# Varying an antibody Fv against a cupin type-2 domain-containing protein

The target is a cupin type-2 domain-containing protein from Actinomycetes, or possibly one domain of it: MLVTGDSAARHEFGGFEFRPLAVPSTGSTEIALWTVDVPEGGDGTPHSASKEEVFYVLSGSVTIQGQTAGPGDAIVVPPNTELSLTGGPARVVVATSVGITGTLADGRTITPPWSV

The starting Fv, with its heavy and light chains each numbered sequentially: VH: EVQLVQSGAEVKKPGASVKVSCKASGYTFTDSGIHWVRQAPGQGLEWIGGINARSGVIKYRQKFQGRVTMTADTSTSTVYMELSSLRSEDTAVYYCAREEDQEGPDLTFIGFDVWGQGTLVTVSS VL: DVQVTQSPSSLSASVGDRVTITCRSSQSLKWLWGKNVLSWYLHKPGKAPQLLIYEGSNRASGVPDRFSGSGSGTDFTLTISSLQPEDFATYYCMQFYNFIYTFGQGTKVEIK

Co-folded model of the target and the binder:
């Protein structure tokens, strides 16, 4: 099933914009994929995720776990490893597994709306 | 019927420690965080820290880092706060307060919806 | 840490008056899911604080509808539309962006 970038749902918070492309609501059963737009000077909320995430930079630059990545670079973050997205501006593809949850700094577990 | 009941008043000398308990009832204890907030005489409310009863994750205000310890006992639905190296400026009423731990896509930020009755801790020489 | 500043620090009012209290944050409090992480509390001497408003504008369960919250981002207002005898108290805003909790200095509402 085709999901066009222009028709993807949009989830915005803190200047970050998430666009789900391949997720359960669009027909994916195993792999999840979305884009995130990181604003200039972005200071993402620290969190960890229950599954491995791959961050592939489409444009701009972003810093993840103290590593700055540019277009064509990928960063692999293991499960249950704290991360945040900082820097920007950037557009990043995130690839992971369906069913991923996030854990916030106070230990609260969330289900990102762009993952379902 | 949701309640937080705290232990009784304490009088301490400078340099001592105090441990205050907060027993929860009327709800599922692991669906919440428990926070500690104090008010010194003539002052406003000051957050000390909190513990998530589900995960055990703890956060302290930096000012108290190294002097405060929070623990939870899920078998008794009780949270403890221990404050060490007491000074006269630690004289205050100490409150425990609940913050619901809602999971899932509908995240709500309520803050502290249920409070204990308060425990007076007096530090005097 | 994010700081919040209340205004005024105290006020005198009569029963039936409309009262407004402001809370200003050093940064935007719009956080996850676009929610404003700001709550309002009432505190009387000898009693535990009581939650009034959460997420800037939502009235907590059991709170009379004379209490309302408004604002977004950095500027928030608590309004009591018609002050009652039981409303003479100190009011606090609290922000908790990124799970660090900071109270305003408080606003004491006294009988005129």
């Amino acid at each position: 099933m085709l999901v066009t970038g222009d028709s993807a749902a949009r989830h915005e918070f803190g200047g970050f914009e998430f666009r789900p492309l391949a997720v359960p609501s669009t027909g994916s059963t195993e792999i999840a994929l979305w884009t995130v737009d990181v604003p200039e000077g972005g200071d993402g909320t620290p969190h960890s995720a229950s599954k491995e995430e791959v961050f592939y930079v489409l444009s701009g630059s972003v810093t993840i776990q103290g590593q700055t990545a540019g277009p064509g670079d990928a960063i692999v973050v293991p499960p249950n490893t704290e991360l945040s997205l900082t820097g920007g501006p950037a557009r990043v593809v995130v690839a992971t597994s369906v069913g991923i949850t996030g854990t916030l700094a106070d230990g609260r577990t969330i289900t990102p709306p762009w993952s379902v | 019927e949701v309640q937080l009941v705290q232990s009784g008043a304490e009088v301490k000398k400078p340099g001592a420690s105090v441990k205050v308990s907060c027993k929860a009832s009327g709800y599922t204890f692991t669906d919440s965080g428990i926070h500690w907030v104090r008010q010194a005489p003539g002052q406003g409310l000051e957050w000390i820290g909190g513990i998530n009863a589900r995960s055990g994750v703890i956060k302290y205000r930096q000012k108290f880092q190294g002097r405060v310890t929070m623990t939870a006992d899920t078998s008794t639905s009780t949270v403890y706060m221990e404050l060490s190296s007491l000074r006269s400026e630690d004289t205050a009423v100490y409150y425990c307060a609940r913050e619901e731990d809602q999971e899932g896509p509908d995240l709500t930020f309520i803050g502290f919806d249920v409070w204990g009755q308060g425990t007076l801790v007096t530090v005097s020489s | 840490d994010v700081q919040v500043t209340q205004s005024p620090s105290s006020l005198s009012a009569s029963v039936g008056d409309r009262v407004t209290i402001t809370c200003r944050s050093s940064q935007s409090l719009k956080w996850l899911w676009g929610k404003n992480v700001l709550s309002w509390y009432l505190h009387k001497p000898g009693k535990a604080p009581q939650l009034l408003i959460y997420e800037g504008s939502n009235r907590a369960s059991g709170v009379p509808d004379r209490f309302s919250g408004s604002g977004s981002g950095t500027d928030f207002t608590l309004t009591i539309s018609s002050l009652q005898p039981e409303d003479f108290a100190t009011y606090y805003c609290m922000q908790f962006y990124n799970f660090i909790y900071t109270f305003g200095q408080g606003t004491k509402v006294e009988i005129k």

All the structures and binding outcomes here are computed predictions, and none has been measured in an experiment.

## The light-chain loops

The first candidate has tryptophan in place of light Phe99, in CDR-L3, and is predicted to bind more weakly than the starting design, our initial reference. The phenyl ring lies against target Leu104, Asp106 and Arg108, where the target chain turns between two strands. With tryptophan the complex cannot be modelled confidently, so we have no new contacts to read. The indole may simply be too large for the space.

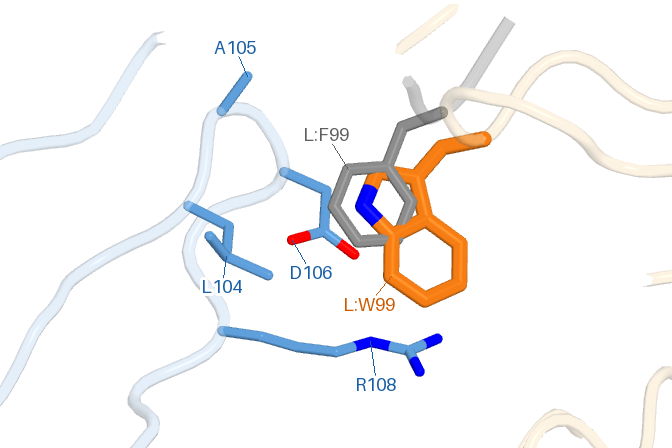
Tryptophan in place of light Phe99 beside target Leu104, Asp106 and Arg108, with the old side chain gray, the new one orange and target residues blue. Throughout, dashed lines are the polar contacts of just the one model drawn; the text follows the consensus of the predictions, so the two can differ.

Methionine in place of light Phe99 also weakens predicted binding. Again the placement is uncertain, and we cannot tell whether the packing on target Leu104, Asp106 and Arg108 survives. Methionine is hydrophobic but flexible, which suggests that the rigid, flat shape of the ring matters as well as its greasiness. The reference keeps phenylalanine.

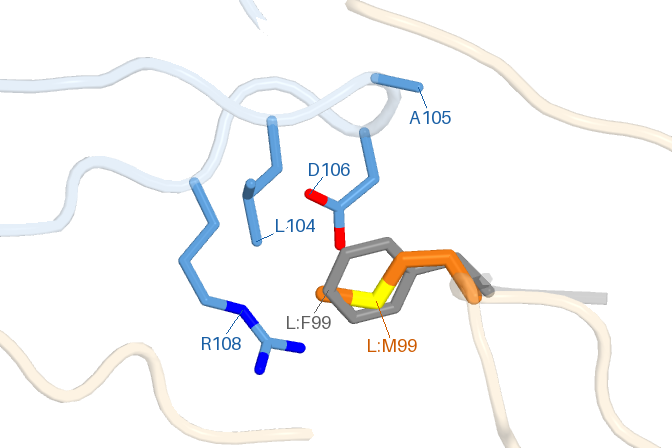
Methionine in place of light Phe99, with target Leu104, Ala105, Asp106 and Arg108.

With isoleucine in place of light Trp33, in CDR-L1, the Fv is predicted to bind more tightly and becomes the reference. Tryptophan spans target Phe13, Pro113 and Trp114, whereas isoleucine reaches only Phe13. Elsewhere, heavy Ser55 gains a hydrogen bond to the backbone of target Gly107, while heavy Glu103 leaves target Thr109 and light Leu32 leaves target Leu104. These contacts do not readily explain the gain, though a smaller side chain may let the loop settle more comfortably.

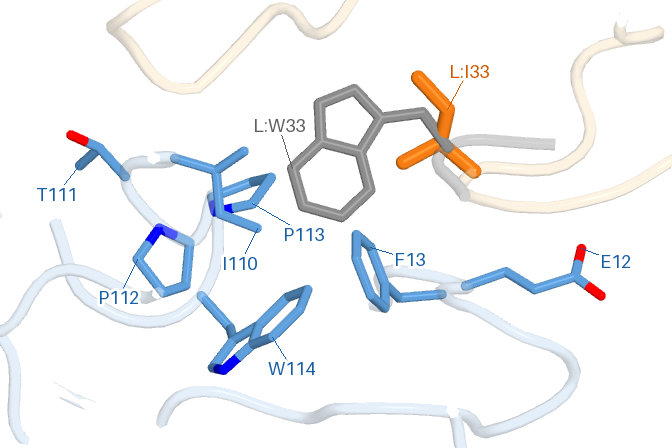
Isoleucine in place of light Trp33, among target residues including Phe13, Pro113 and Trp114.

The next candidate combines leucine in place of heavy Gly33, in CDR-H1, with phenylalanine in place of light Ile33. It is predicted to bind more tightly, and both substitutions pass into the reference. Where glycine had no lasting contact, leucine rests against target Asp106 and Arg108. The phenylalanine holds on to target Phe13 and recovers Pro113. Heavy Asn52 now hydrogen-bonds to the backbone of target Asp106 and Gly107 as the heavy Ser55 bond goes, and heavy Glu99 no longer sits close to the like charge of target Asp106. Better filling of both sites is a plausible reason, but we cannot apportion the credit.

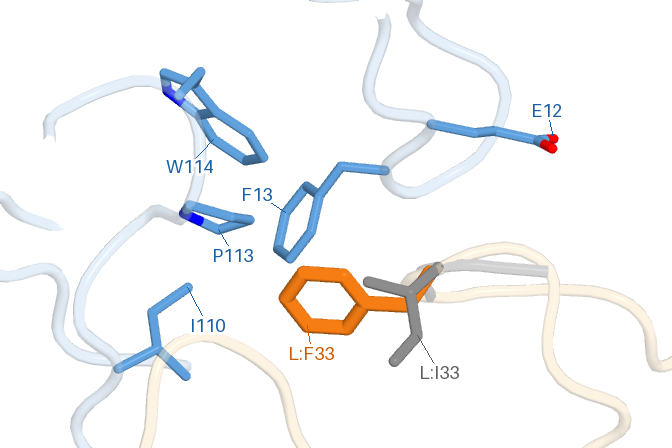
Phenylalanine in place of light Ile33, near target Phe13, Ile110, Pro113 and Trp114.

## Around target Asp106 and Arg108

Lysine in place of heavy Leu33, together with tryptophan in place of light Tyr101 in CDR-L3, is predicted to make binding far weaker. The lysine forms a salt bridge with target Asp106, but it also brings a positive charge close to target Arg108, where leucine had packed. The tryptophan only grazes that arginine and loses the tyrosine's hydrogen bond to it. Either change could be costly, and new packing of light Trp31 on target Leu104 and light Phe99 on target Ala105 does not compensate. Neither substitution is kept.

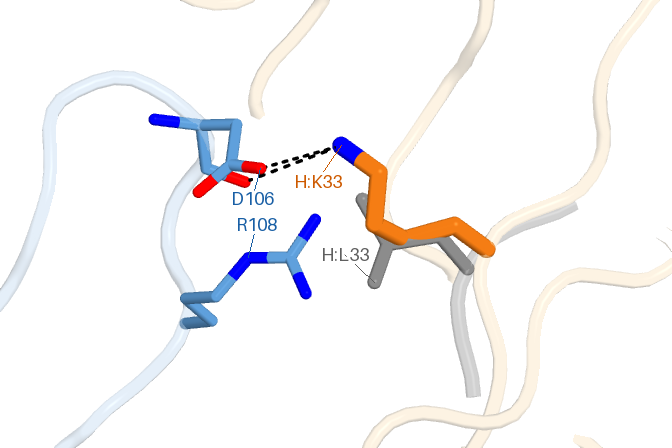
Lysine in place of heavy Leu33, beside target Asp106 and Arg108.

A candidate with asparagine in place of light Phe99 is predicted to bind much more weakly than the reference. The ring's packing against target Leu104, Asp106 and Arg108 dwindles to a faint touch on Ala105 and Asp106. A short polar amide presumably cannot cover the leucine and the aliphatic parts of its neighbours as the ring does.

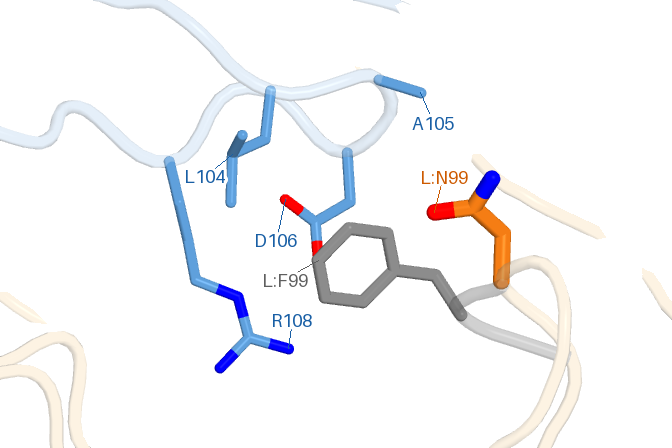
Asparagine in place of light Phe99, with target Leu104, Ala105, Asp106 and Arg108.

Putting arginine in place of light Phe99 and glutamate in place of light Tyr101 likewise gives far weaker predicted binding. This removes both the ring that lies on target Leu104, Asp106 and Arg108 and the tyrosine that hydrogen-bonds to Arg108. On paper the new charges complement the target's aspartate and arginine, but no reliable arrangement emerges to show them pairing. The reference stands.

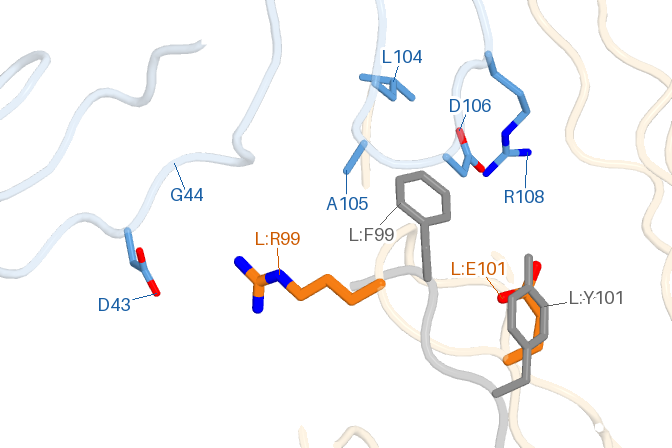
Arginine in place of light Phe99 and glutamate in place of light Tyr101, with target residues including Leu104, Asp106 and Arg108.

With lysine in place of heavy Leu33 and tyrosine in place of heavy Ser55, in CDR-H2, the Fv is predicted to bind far more weakly. In the reference, the leucine packs against target Asp106 and Arg108, and the serine just brushes target Gly107. The candidate's geometry is too uncertain to compare. Both candidates carrying this lysine fare badly, which fits repulsion from the arginine, although each has a second substitution that could be responsible.

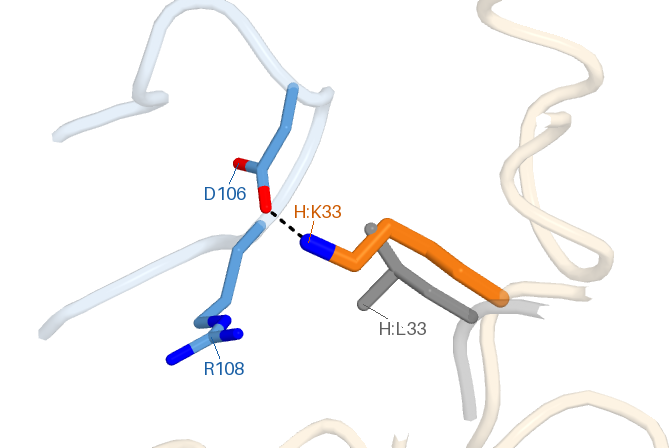
Lysine in place of heavy Leu33, shown with target Asp106 and Arg108.

## CDR-H2 and the light-chain contacts

Tyrosine in place of heavy Asn52, in CDR-H2, and serine in place of light Leu32, in CDR-L1, leave predicted binding about the same. The tyrosine gives up asparagine's hydrogen bonds to the backbone of target Asp106 and Gly107, and lies against Gly107 and Arg108. The serine merely skims target Glu12 and Phe13, where leucine had packed on Phe13. Meanwhile light Trp31 picks up packing on target Phe13 and Gly14, and light Phe33 reaches target Trp114. Gains and losses seem to cancel, and the reference is unchanged.

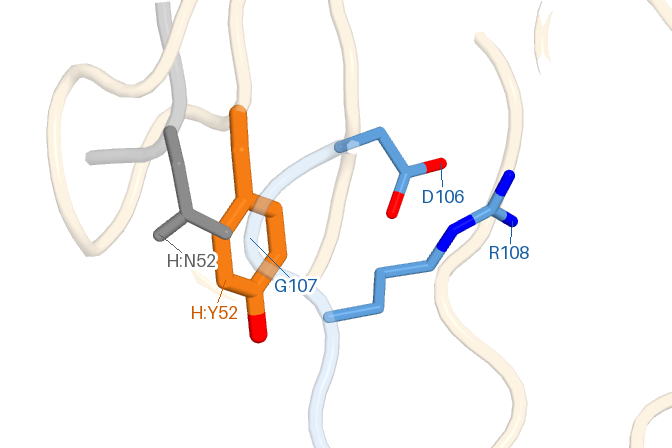
Tyrosine in place of heavy Asn52, next to target Asp106, Gly107 and Arg108.

Next come threonine in place of heavy Val57, in CDR-H2, and threonine in place of light Phe33. This candidate is predicted to bind about as tightly as the reference and is not carried forward. Threonine has nearly the shape of valine and makes the same contacts with target Asp106 and Gly107. On the light chain, threonine keeps target Phe13 but loses Pro113. Heavy Lys59 comes off target Asp106, while heavy Leu107 gains target Phe13 and light Leu32 makes a main-chain hydrogen bond with target Gly14. Light position 33 apparently can do without a ring, at least in this pairing.

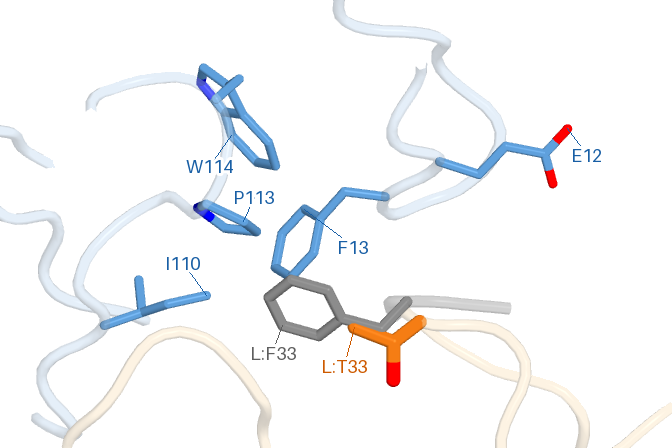
Threonine in place of light Phe33, near target Phe13, Ile110 and Pro113.

Lysine in place of light Phe99 sharply weakens predicted binding. The ring that covered target Leu104, Asp106 and Arg108 is gone, and the Fv finds no convincing position on the target. Although lysine might pair with the aspartate, it would also lie near the leucine and the arginine. Like the other replacements here, it points to a site suited to the size and shape of phenylalanine, which stays.

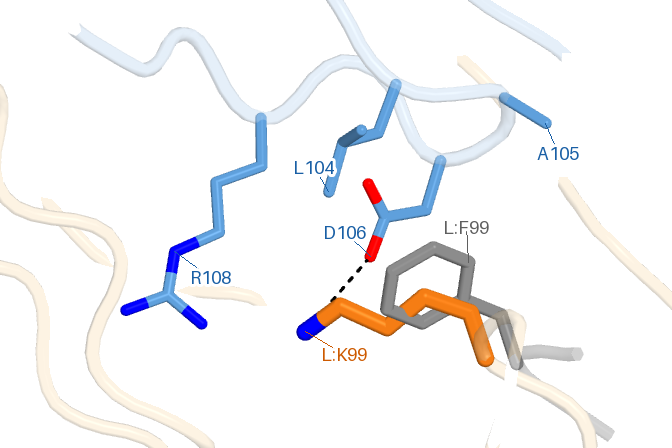
Lysine in place of light Phe99, with target Leu104, Ala105, Asp106 and Arg108.

## CDR-H3 and the surrounding loops

With isoleucine in place of heavy Asp101 and tyrosine in place of heavy Leu107, both in CDR-H3, the candidate is predicted to bind more tightly and takes over as the reference. Isoleucine packs against target Arg108, as the aspartate did. Tyrosine preserves leucine's contact with target Ile110 and adds a hydrogen bond to the backbone of target Thr111, something a leucine side chain cannot do. Light Trp31 also gains a hydrogen bond to target Thr45, and light Phe33 reaches target Ile110. These gains appear to outweigh the losses, as heavy Leu33 and light Tyr101 let go of target Arg108 and heavy Pro105 leaves target Pro113.

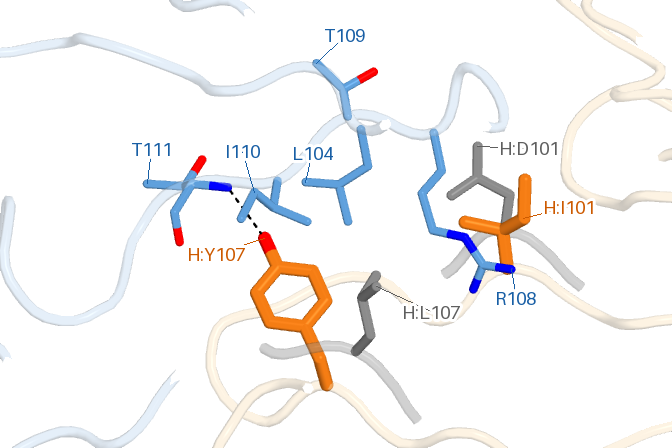
Tyrosine in place of heavy Leu107 and isoleucine in place of heavy Asp101, along target Arg108, Thr109, Ile110 and Thr111.

Aspartate in place of heavy Tyr107, paired with arginine in place of heavy Phe109 in the same loop, is predicted to make binding much weaker. The aspartate holds neither target Ile110 nor Thr111, and the arginine hardly meets target Arg108, against which phenylalanine had packed. The whole Fv shifts. Heavy Ile101 loses target Arg108 and light Trp31 loses its hydrogen bonds to target Gly14 and Thr45, while new packing appears on target Phe13, Ala105 and Thr111. Lost aromatic surface and repulsion between the arginines could both contribute, and the pair is dropped.

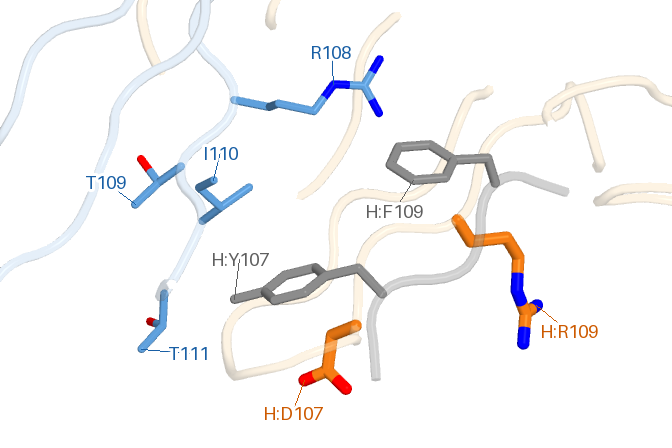
Aspartate in place of heavy Tyr107 and arginine in place of heavy Phe109, with target Arg108 through Thr111.

Given phenylalanine in place of light Trp31, in CDR-L1, the Fv is predicted to bind more weakly. The main-chain hydrogen bond with target Gly14 persists, but the hydrogen bond to target Thr45 becomes simple packing, and light Phe33 loses target Ile110. Phenylalanine has no counterpart to the indole NH, so the missing donor is a likely cause. Tryptophan is retained.

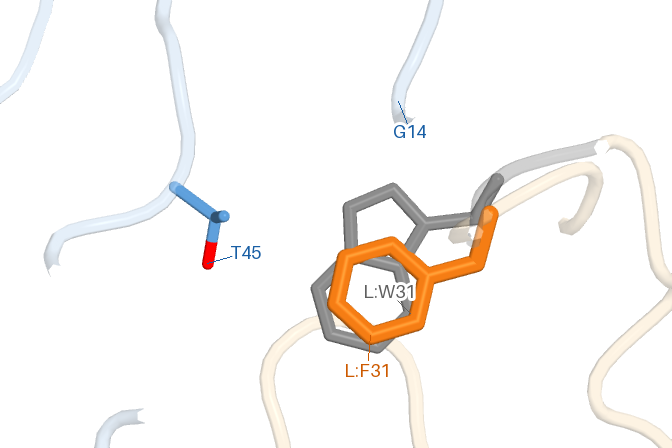
Phenylalanine in place of light Trp31, beside target Gly14 and Thr45.

Asparagine in place of heavy Ser55 makes no appreciable difference to predicted binding, so the reference keeps serine. The longer side chain turns a glancing contact with target Gly107 into a hydrogen bond to its backbone. That bond may do little more than replace one made to water.

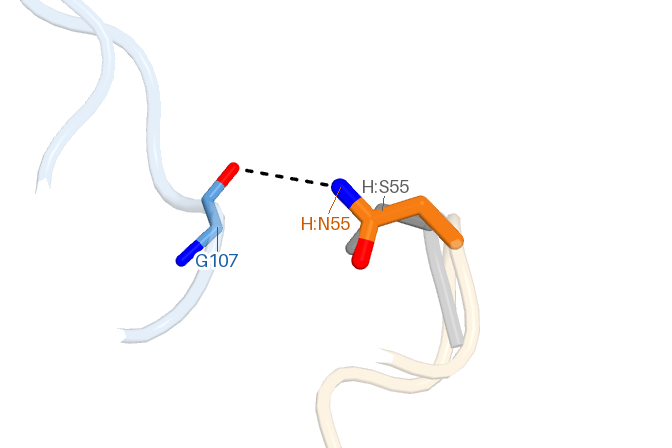
Asparagine in place of heavy Ser55, next to target Gly107.

A candidate with leucine in place of heavy Ala53, in CDR-H2, and aspartate in place of heavy Ile101 is predicted to bind much as the reference does, and is not adopted. Neither alanine nor leucine at heavy position 53 engages the target consistently, and aspartate packs on target Arg108 just as isoleucine does. Nearby contacts trade places. Heavy Leu33 moves from target Asp106 to Arg108, and light Tyr101 regains its hydrogen bond to that arginine as heavy Phe109 leaves it. At target Gly107, heavy Ser55 gains packing while heavy Asn52 loses its hydrogen bond. This hints that heavy Tyr107 mattered more than heavy Ile101 in their joint gain, though the added leucine prevents a clean comparison.

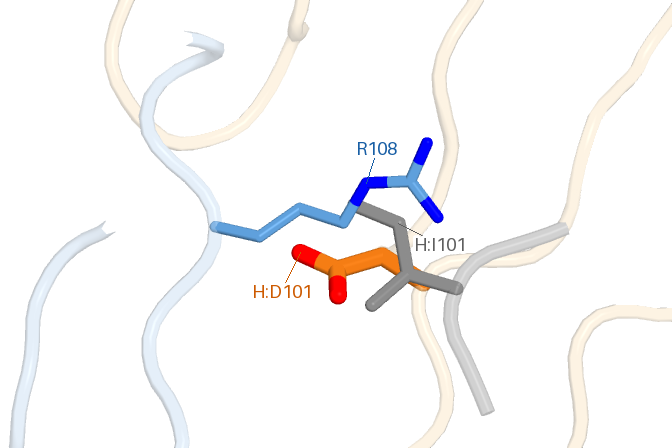
Aspartate in place of heavy Ile101, beside target Arg108.

## The interface as a whole

The best design carries leucine in place of heavy Gly33, isoleucine in place of heavy Asp101, tyrosine in place of heavy Leu107 and phenylalanine in place of light Trp33. It is predicted to bind far more tightly than the start, and its interface is modelled with confidence.

Its sequence is: VH: EVQLVQSGAEVKKPGASVKVSCKASGYTFTDSLIHWVRQAPGQGLEWIGGINARSGVIKYRQKFQGRVTMTADTSTSTVYMELSSLRSEDTAVYYCAREEIQEGPDYTFIGFDVWGQGTLVTVSS VL: DVQVTQSPSSLSASVGDRVTITCRSSQSLKWLFGKNVLSWYLHKPGKAPQLLIYEGSNRASGVPDRFSGSGSGTDFTLTISSLQPEDFATYYCMQFYNFIYTFGQGTKVEIK

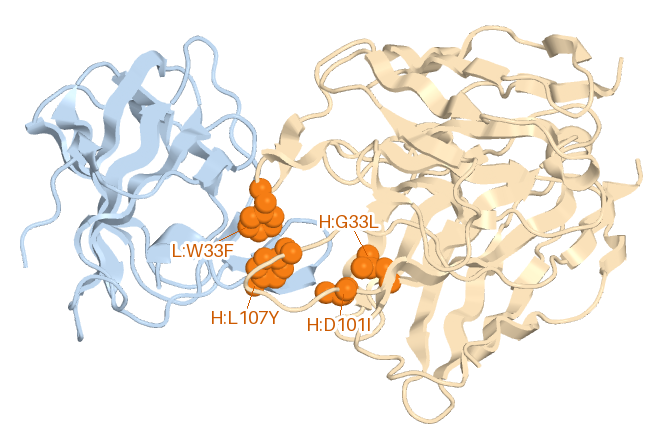
The whole final complex, with the target pale blue, the Fv pale orange and the side chains that differ from the start as orange spheres.

The predictions favor a binder that surrounds the target's turn from Leu104 to Arg108 with well-fitted, mostly uncharged side chains. The clearest preference is for light Phe99, which ends up on target Leu104, Ala105 and Asp106. Heavy Leu33, Val57 and Lys59 pack around that aspartate, and heavy Asn52 hydrogen-bonds to the turn's backbone. Target Arg108 takes a salt bridge from heavy Glu99 and packing from heavy Ile101 and Phe109.

Beyond the turn, they favor aromatic residues that can also donate a hydrogen bond: heavy Tyr107 at target Ile110 and Thr111, and light Trp31 at target Thr45. Light Leu32 and Phe33 cover target Phe13, flanked by main-chain bonds from light Trp31 and Gly34 to target Gly14 and Glu12. Light position 33 seems to accept several side chains smaller than tryptophan, and heavy positions 52, 53, 55, 57 and 101 and light position 32 show some latitude in the variants tried.

The predictions argue against replacing light Phe99, removing the donor at light Trp31, or putting charges where heavy Leu33, Tyr107 and Phe109 pack, although those charges appear only in paired substitutions. With target Asp106 and Arg108 so close together, a new charge that attracts one risks repelling the other, and snug packing is the safer choice.